The target is a toxin from Pseudomonadota, or possibly one domain of it. The site is a mostly helical surface with a short stretch of strand alongside, and the binder is a 120-residue nanobody (VHH).

Target sequence: MLKIHTQALAKQDLKNIWLYSFNNWGEVQADRYFDELNAAFALIAENPELGFACDYIREGYRQFHINRHLVFYRVTATKIHIVRVLHDSMNYTAHL

Starting nanobody: QLQLVESGGGLVQAGGSMRLSCAASGTSDLFYVGWHRQAPGKQRELVARILFGVPKYDDSVKGRFTISRDNTKNTVYLQMNSLKVEDTAVYYCAAIDFEDIKLFGFLPYWGQGTQVTVSS

Modelled complex:
């Protein structure tokens, strides 16, 4: 199983998602949503090919859809790099 | 590598106060820090935690316990007031690093634990 490396912008994305969810729906829902994102990372680590290839955005990138977000990641020999976690309504090219 | 060392436990009379400390060492971006406890024969349970700067308390300790963090000392505190015999447990410090994704998501690092014994 490859280890996850969460890139700086993805860390900020996760923080913003939790805080947004907390401010709008409260702590229980924010924690549940964060747990769903964590489970998605674990699934990607177990099966790196689960996401769809999205080379048209950036060569070597894959995307995995979970709830209302897309997890953008790339796979190396030793690690899975979580590049961004973006809302499914966003213009991805402006953020990648 | 992240290491957590608890201190401050011991014996205290019911109604008394105690402050636990957890020193974190290593280069880490901690988005979760917390205190958990385990009484004999029971599962480890959350006492209090700070997630992205937002504290949460177990209902059994609300109004009596306060979690805080001193980023300059990289230390987490648990102030425990109005202690009850039911608070007797081994208290464990926990922290989660963004880089420490293990099987099934983010999993915490744990300290060695510090015994808190509340006598009547």
């Amino acid at each position: 199983m490859l280890k996850i490396h969460t890139q700086a912008l993805a860390k900020q994305d996760l923080k913003n998602i939790w805080l947004y969810s907390f401010n709008n729906w409260g702590e229980v829902q924010a924690d549940r949503y964060f747990d769903e994102l964590n489970a998605a990372f674990a699934l990607i680590a177990e099966n790196p090919e689960l996401g769809f290839a999205c080379d048209y955005i950036r060569e070597g990138y894959r995307q995995f859809h979970i709830n209302r977000h897309l997890v953008f990641y790339r796979v190396t020999a030793t690690k899975i790099h979580i590049v961004r976690v973006l809302h499914d309504s966003m213009n991805y090219t402006a953020h990648l | 590598q992240l290491q957590l060392v608890e201190s401050g436990g011991g014996l205290v009379q019911a109604g008394g106060s105690m402050r636990l400390s957890c020193a974190a060492s290593g280069t880490s971006d901690l988005f979760y820090v917390g205190w958990h406890r385990q009484a004999p024969g029971k599962q480890r349970e959350l006492v209090a935690r700070i997630l992205f700067g937002v504290p949460k308390y177990d209902d059994s300790v609300k109004g009596r316990f306060t979690i805080s963090r001193d980023n300059t000392k990289n230390t987490v505190y648990l102030q425990m007031n109005s202690l009850k015999v039911e608070d007797t447990a081994v208290y464990y410090c926990a922290a989660i690093d963004f880089e420490d994704i293990k099987l099934f998501g983010f999993l915490p690092y744990w300290g060695q634990g510090t015994q808190v014994t509340v006598s009547s």

Numbering runs sequentially along each chain, without an antibody scheme. None of these binders has been made or assayed, so every structure and outcome is a prediction. Each variant is built on and compared with the parent, meaning the best design so far.

The first variant makes F104L and F106Y in CDR3, and it ranks higher than the start. The starting nanobody cannot be placed reliably on the target, whereas this one can. L104 grazes target D35 and N38, and Y106 makes no consistent contact. Such sparse contacts don't explain the gain or tell us which mutation is responsible. Both carry forward.

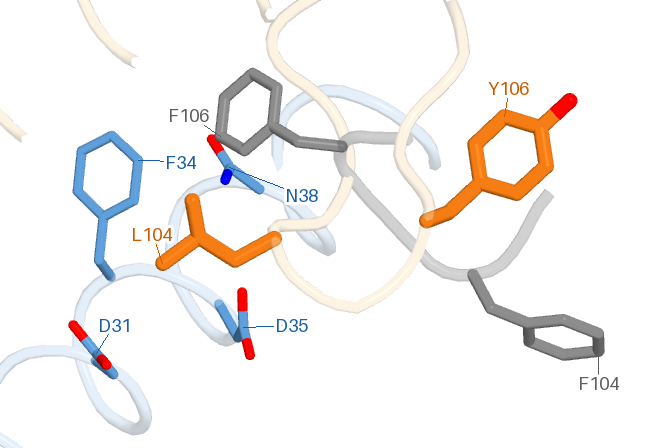
F104L and F106Y near target D31, F34, D35 and N38, with the old binder laid onto the new pose (old side chains gray, new ones orange, target residues blue). Each close-up shows one of several predicted models, with close polar atoms joined by dashes; the text goes by what most predictions agree on, which may be fewer bonds.

With V54A in CDR2 and L103H in CDR3, predicted binding is much weaker. In the parent, V54 rests against target W18 and F22, while L103 only brushes N38. The variant has no dependable binding mode. Alanine probably covers those aromatic rings too poorly, although the histidine may also contribute. The parent stays.

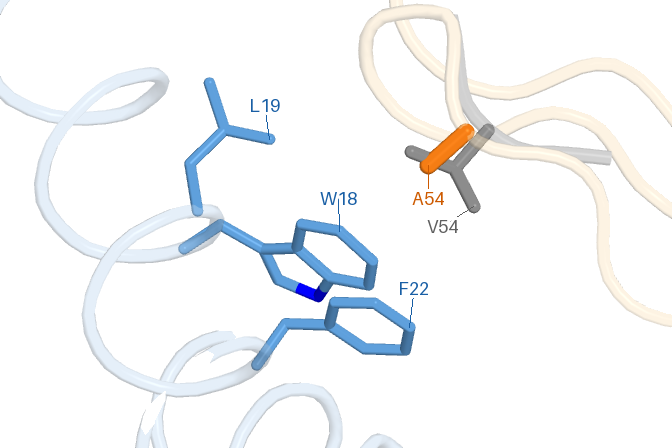
V54A beside target W18, L19 and F22.

Combining F52Y in CDR2 with F98T and I101L in CDR3 is predicted to destabilize the complex greatly. F52 normally sits among target L14, K15, W18 and F34, F98 lies against T6, K11 and L14, and I101 meets F34 and F41. Adding a hydroxyl, removing a ring and shifting a branch could each disturb this largely hydrophobic fit, but the variant's placement is too uncertain to say which does. None is kept.

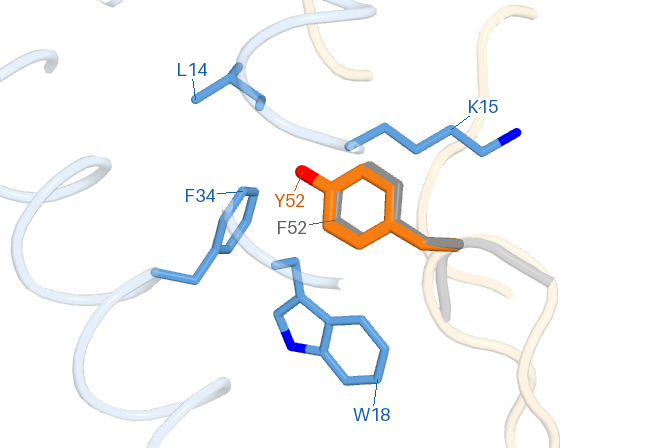
F52Y laid onto the parent's pose, with target L14, K15, W18 and F34.

Next come L51V in CDR2 and F98R and G105R in CDR3, which together rank far lower and are dropped. The parent's L51 leans on target W18, and G105 just reaches D35. No reliable pose remains. Plausibly, arginine at 98 trades aromatic packing for a positive charge beside target K11, while arginine at 105 needs room that glycine does not.

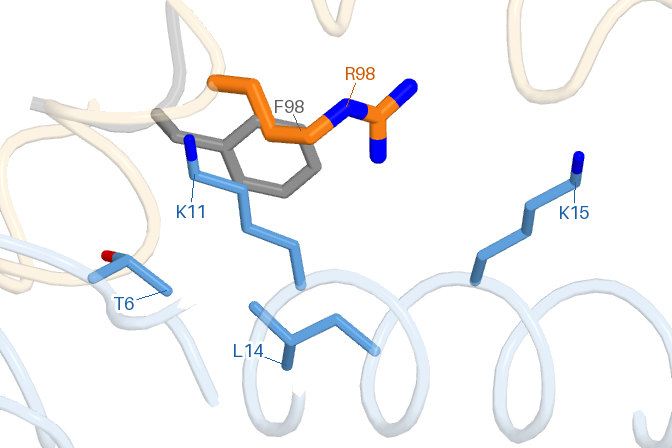
F98R laid onto the parent's pose, with target T6, K11, L14 and K15.

For D29Y in CDR1 plus I101Y in CDR3, the predicted effect is strongly negative. D29 forms a salt bridge with target K11, which a neutral tyrosine cannot replace. The other tyrosine may be too bulky for the spot I101 fills against target F34 and F41. With no trustworthy pose for the variant, both explanations are inferences, and the parent is unchanged.

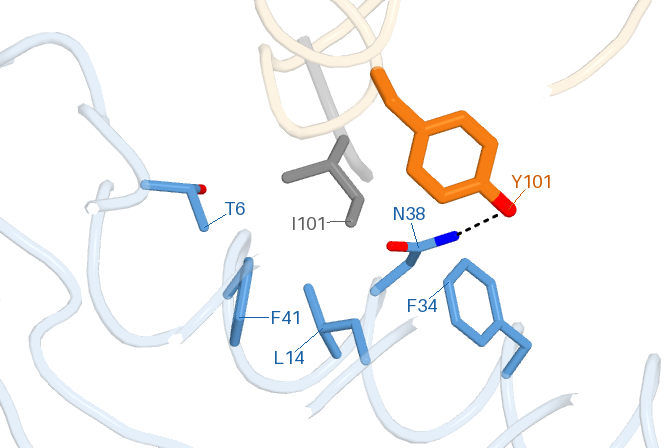
I101Y among target T6, L14, F34, N38 and F41.

The CDR3 pair F98D and E99D is inferior by the score and is set aside. In the parent, E99 only skims target I4 and H5, whereas F98 is well seated against T6, K11 and L14. The new contacts can't be read with confidence, but putting a carboxylate where a ring meets leucine looks like the costlier change.

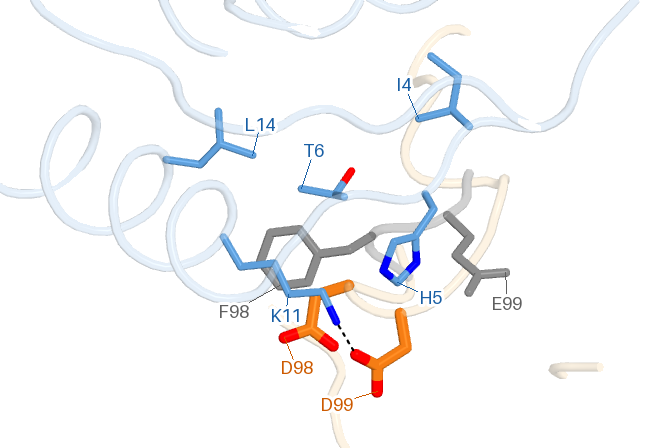
F98D and E99D with target I4, H5, T6, K11 and L14.

E99W with K102Q, also in CDR3, ranks far below the parent and is not retained. Both original residues touch the target lightly, E99 at I4 and H5, and K102 at M1, N38 and A42, yet the variant has no well-defined pose. Tryptophan may fit poorly beside the strand, though these faint contacts don't account for so large a drop.

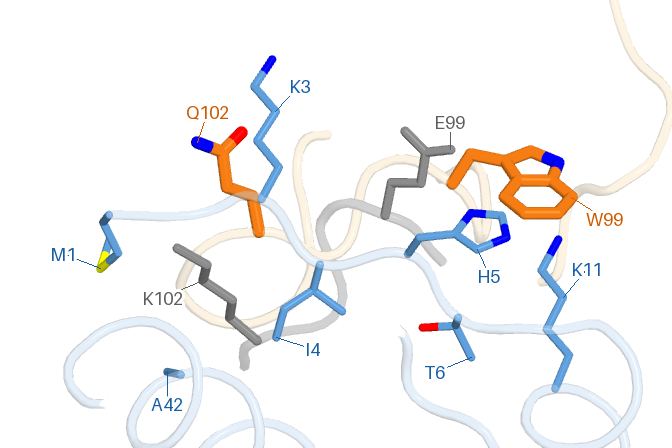
E99W and K102Q near target M1, I4, H5 and A42.

When K56Y in CDR2 joins F98P and I101T in CDR3, predicted binding is far weaker, so the parent stands. K56 lies against target E27 beforehand, and the nanobody's position is unclear afterwards. Proline removes the ring at 98 and constrains the backbone, while threonine offers target F34 and F41 less nonpolar surface. Either could unseat CDR3, so this says little about tyrosine at 56.

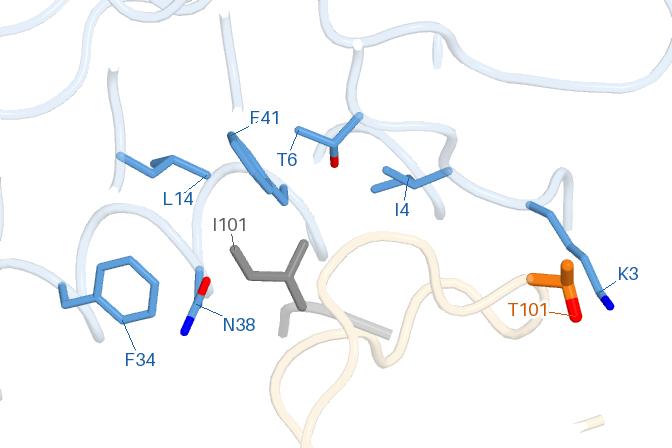
I101T laid onto the parent's pose, with target L14, F34, N38 and F41.

F98H and E99M in CDR3 have a large negative predicted effect and are discarded. No convincing arrangement replaces the parent's contacts with the target strand, K11 and L14. Histidine is aromatic but smaller and more polar than phenylalanine, which suggests that a ring alone is not enough at 98. Losing the carboxylate at 99 could matter just as much.

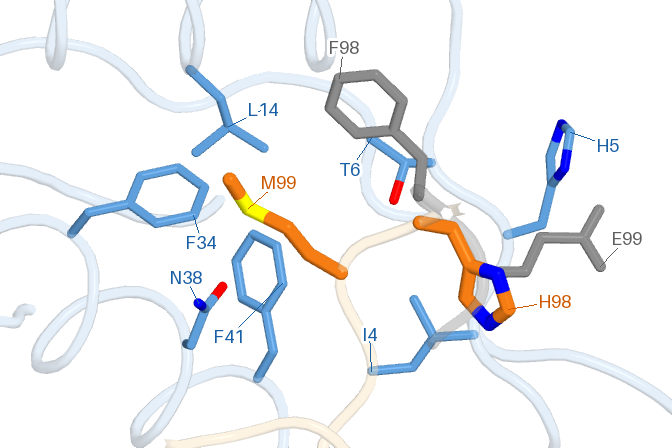
E99M and F98H laid onto the parent's pose, with target I4, H5, T6 and L14.

K56S, alone in CDR2, is predicted to stabilize the complex. Where lysine simply rests against target E27, serine donates a hydrogen bond to it. Binder R49 also comes to lie against E27, and binder L103 settles onto target D35. Removing a positive charge near a glutamate may sound unhelpful, but this lysine shows no salt bridge, and the short serine may leave more room for R49. This variant becomes the parent.

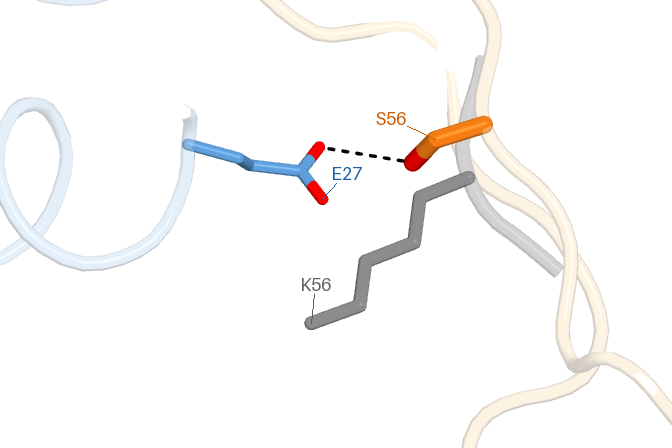
K56S next to target E27.

The single CDR3 mutation E99I ranks far lower. In the current parent, E99 lies against target H5 and hydrogen-bonds to it, and with isoleucine there is no longer a credible pose. Here the effect belongs to position 99 alone. The likely reason is that the strand needs a polar partner, and an isoleucine side chain cannot hydrogen-bond. The mutation is dropped.

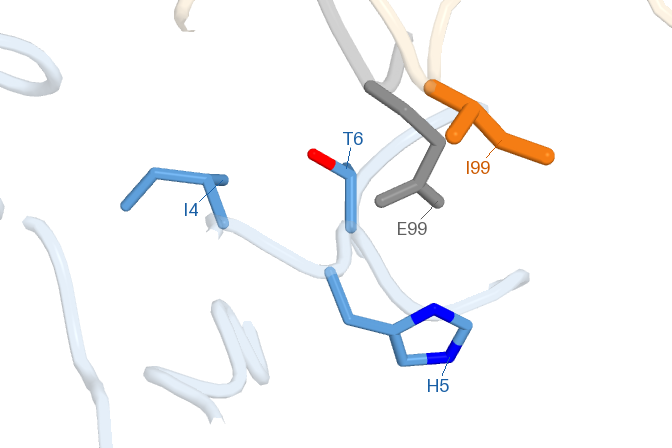
E99I beside target I4, H5 and T6.

Making E99D, D100N and L103G together in CDR3 gives a variant that is superior by the score. The shorter D99 hydrogen-bonds to the backbone of target T6, replacing the bond to H5. Position 100 has no persistent contact before or after, and G103 only grazes D35 and N38, giving up leucine's packing on D35. Nearby, binder I101 shifts from target F41 onto F34. The backbone bond may anchor the loop better, and glycine may help it adjust, but their contributions can't be separated. All three pass into the new parent.

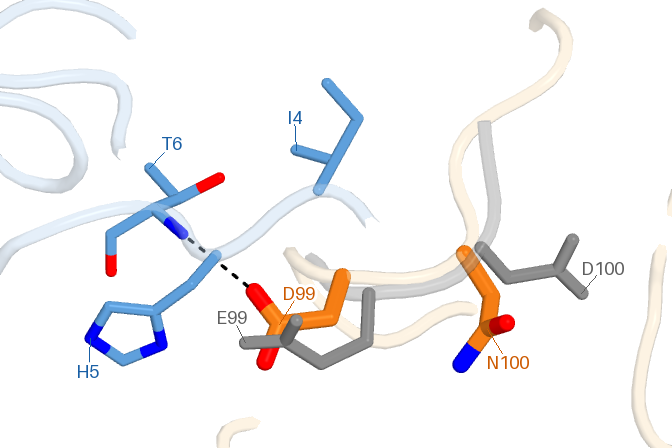
E99D and D100N with target I4, H5 and T6.

In CDR1, D29F plus F31I is predicted to destabilize the complex severely. The parent's D29 pairs with target K11, and F31 sits against target F34. The variant cannot be positioned with confidence, perhaps because it gives up a salt bridge and an aromatic contact at once. Neither mutation is kept.

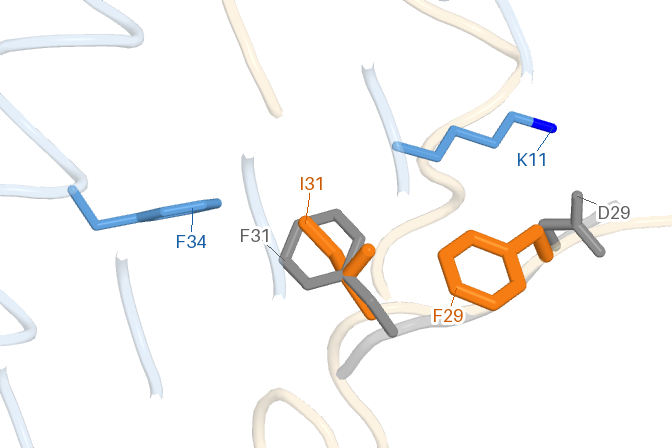
D29F and F31I laid onto the parent's pose, with target K11 and F34.

A variant carrying F52I in CDR2 with F98H and G103F in CDR3 is far inferior by the score and is set aside. Its pose is uncertain. Isoleucine probably cannot span target L14, K15, W18 and F34 as F52 does. Histidine may loosen position 98, which in this parent adds a backbone hydrogen bond to target T6 to its packing, and a ring at 103 could crowd D35 and N38.

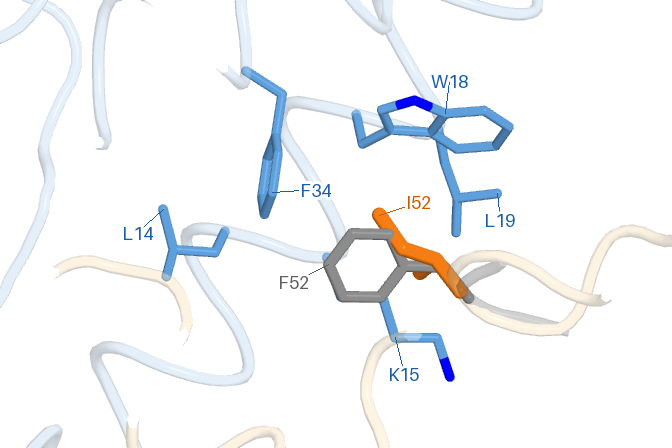
F52I laid onto the parent's pose, with target L14, K15, W18 and F34.

F52W and V54Y in CDR2, together with I101T in CDR3, give weaker predicted binding. W52 keeps the same target neighbors as phenylalanine, and Y54 holds W18 but trades F22 for L19. T101 barely reaches F34 and N38, where isoleucine fits closely. Binder F98 also loses its backbone bond to T6, and binder L104 its packing on D35. The larger rings seem to be accommodated while CDR3 loosens, though no single mutation can be blamed. The parent stays.

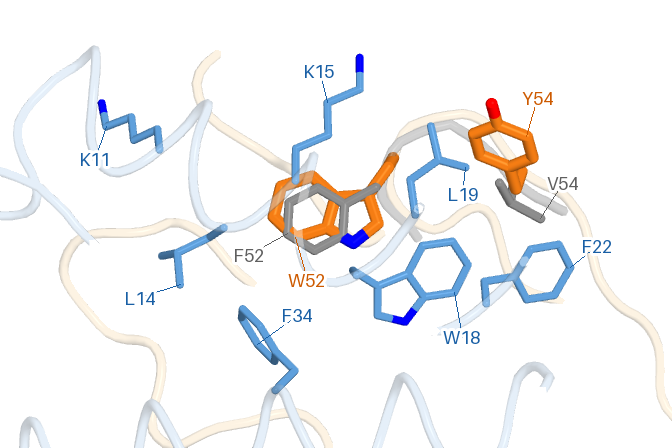
F52W and V54Y among target L14, K15, W18, L19, F22 and F34.

With D29A in CDR1 and G103A in CDR3, the design ranks much lower. A29 only brushes target K11, so the salt bridge is gone. A103 still grazes target D35 but no longer N38, and binder L104 stops packing against D35. The lost charge pair is a likely cause, consistent with the other replacements of D29, but the added methyl at 103 may also distort the loop. Both are discarded.

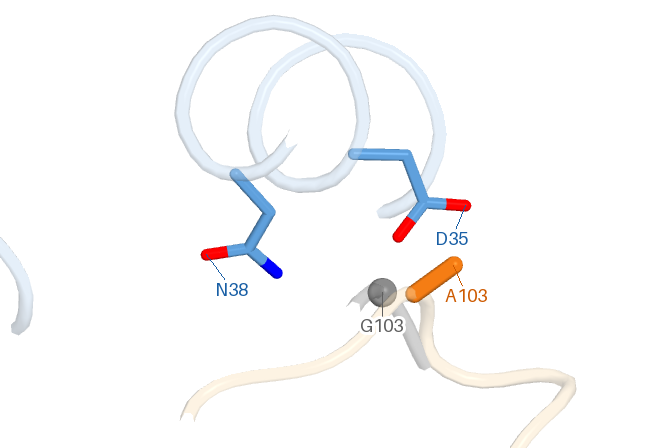
G103A near target D35 and N38.

The best design overall carries K56S, E99D, D100N, L103G, F104L and F106Y. It ranks far higher than the start, and its interface is predicted with confidence.

Final sequence: QLQLVESGGGLVQAGGSMRLSCAASGTSDLFYVGWHRQAPGKQRELVARILFGVPSYDDSVKGRFTISRDNTKNTVYLQMNSLKVEDTAVYYCAAIDFDNIKGLGYLPYWGQGTQVTVSS

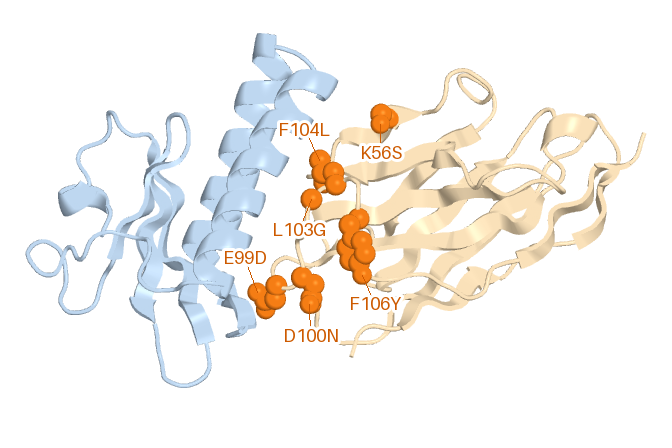
The whole final complex, with the target pale blue, the binder pale orange and side chains that differ from the start as orange spheres.

For this target, the predictions favor a hydrophobic center on the helices. Binder F52 covers target L14, K15, W18 and F34, while binder F98 spans T6, K11 and L14. Medium aliphatic side chains fill in around these rings: L51 on target W18, V54 on W18 and F22, I101 on F34 and N38, and L104 on D31, F34 and D35, with a backbone hydrogen bond to D35. Binder F31 adds a ring against target F34.

Around that center, the predictions favor matched polar partners: an acid at 29 for target K11, arginine at 49 for salt bridges to E27 and D31, a small hydroxyl at 56 for E27, and a short acid at 99 for the T6 backbone. Glycine appears to suit 103, although it is never changed alone.

The clearest thing to avoid is a hydrophobic residue such as isoleucine at 99. Variants that remove the charge at 29 or replace F52, V54, F98 or I101 also all rank lower, but those mutations come in combinations, so the case against each one is less certain.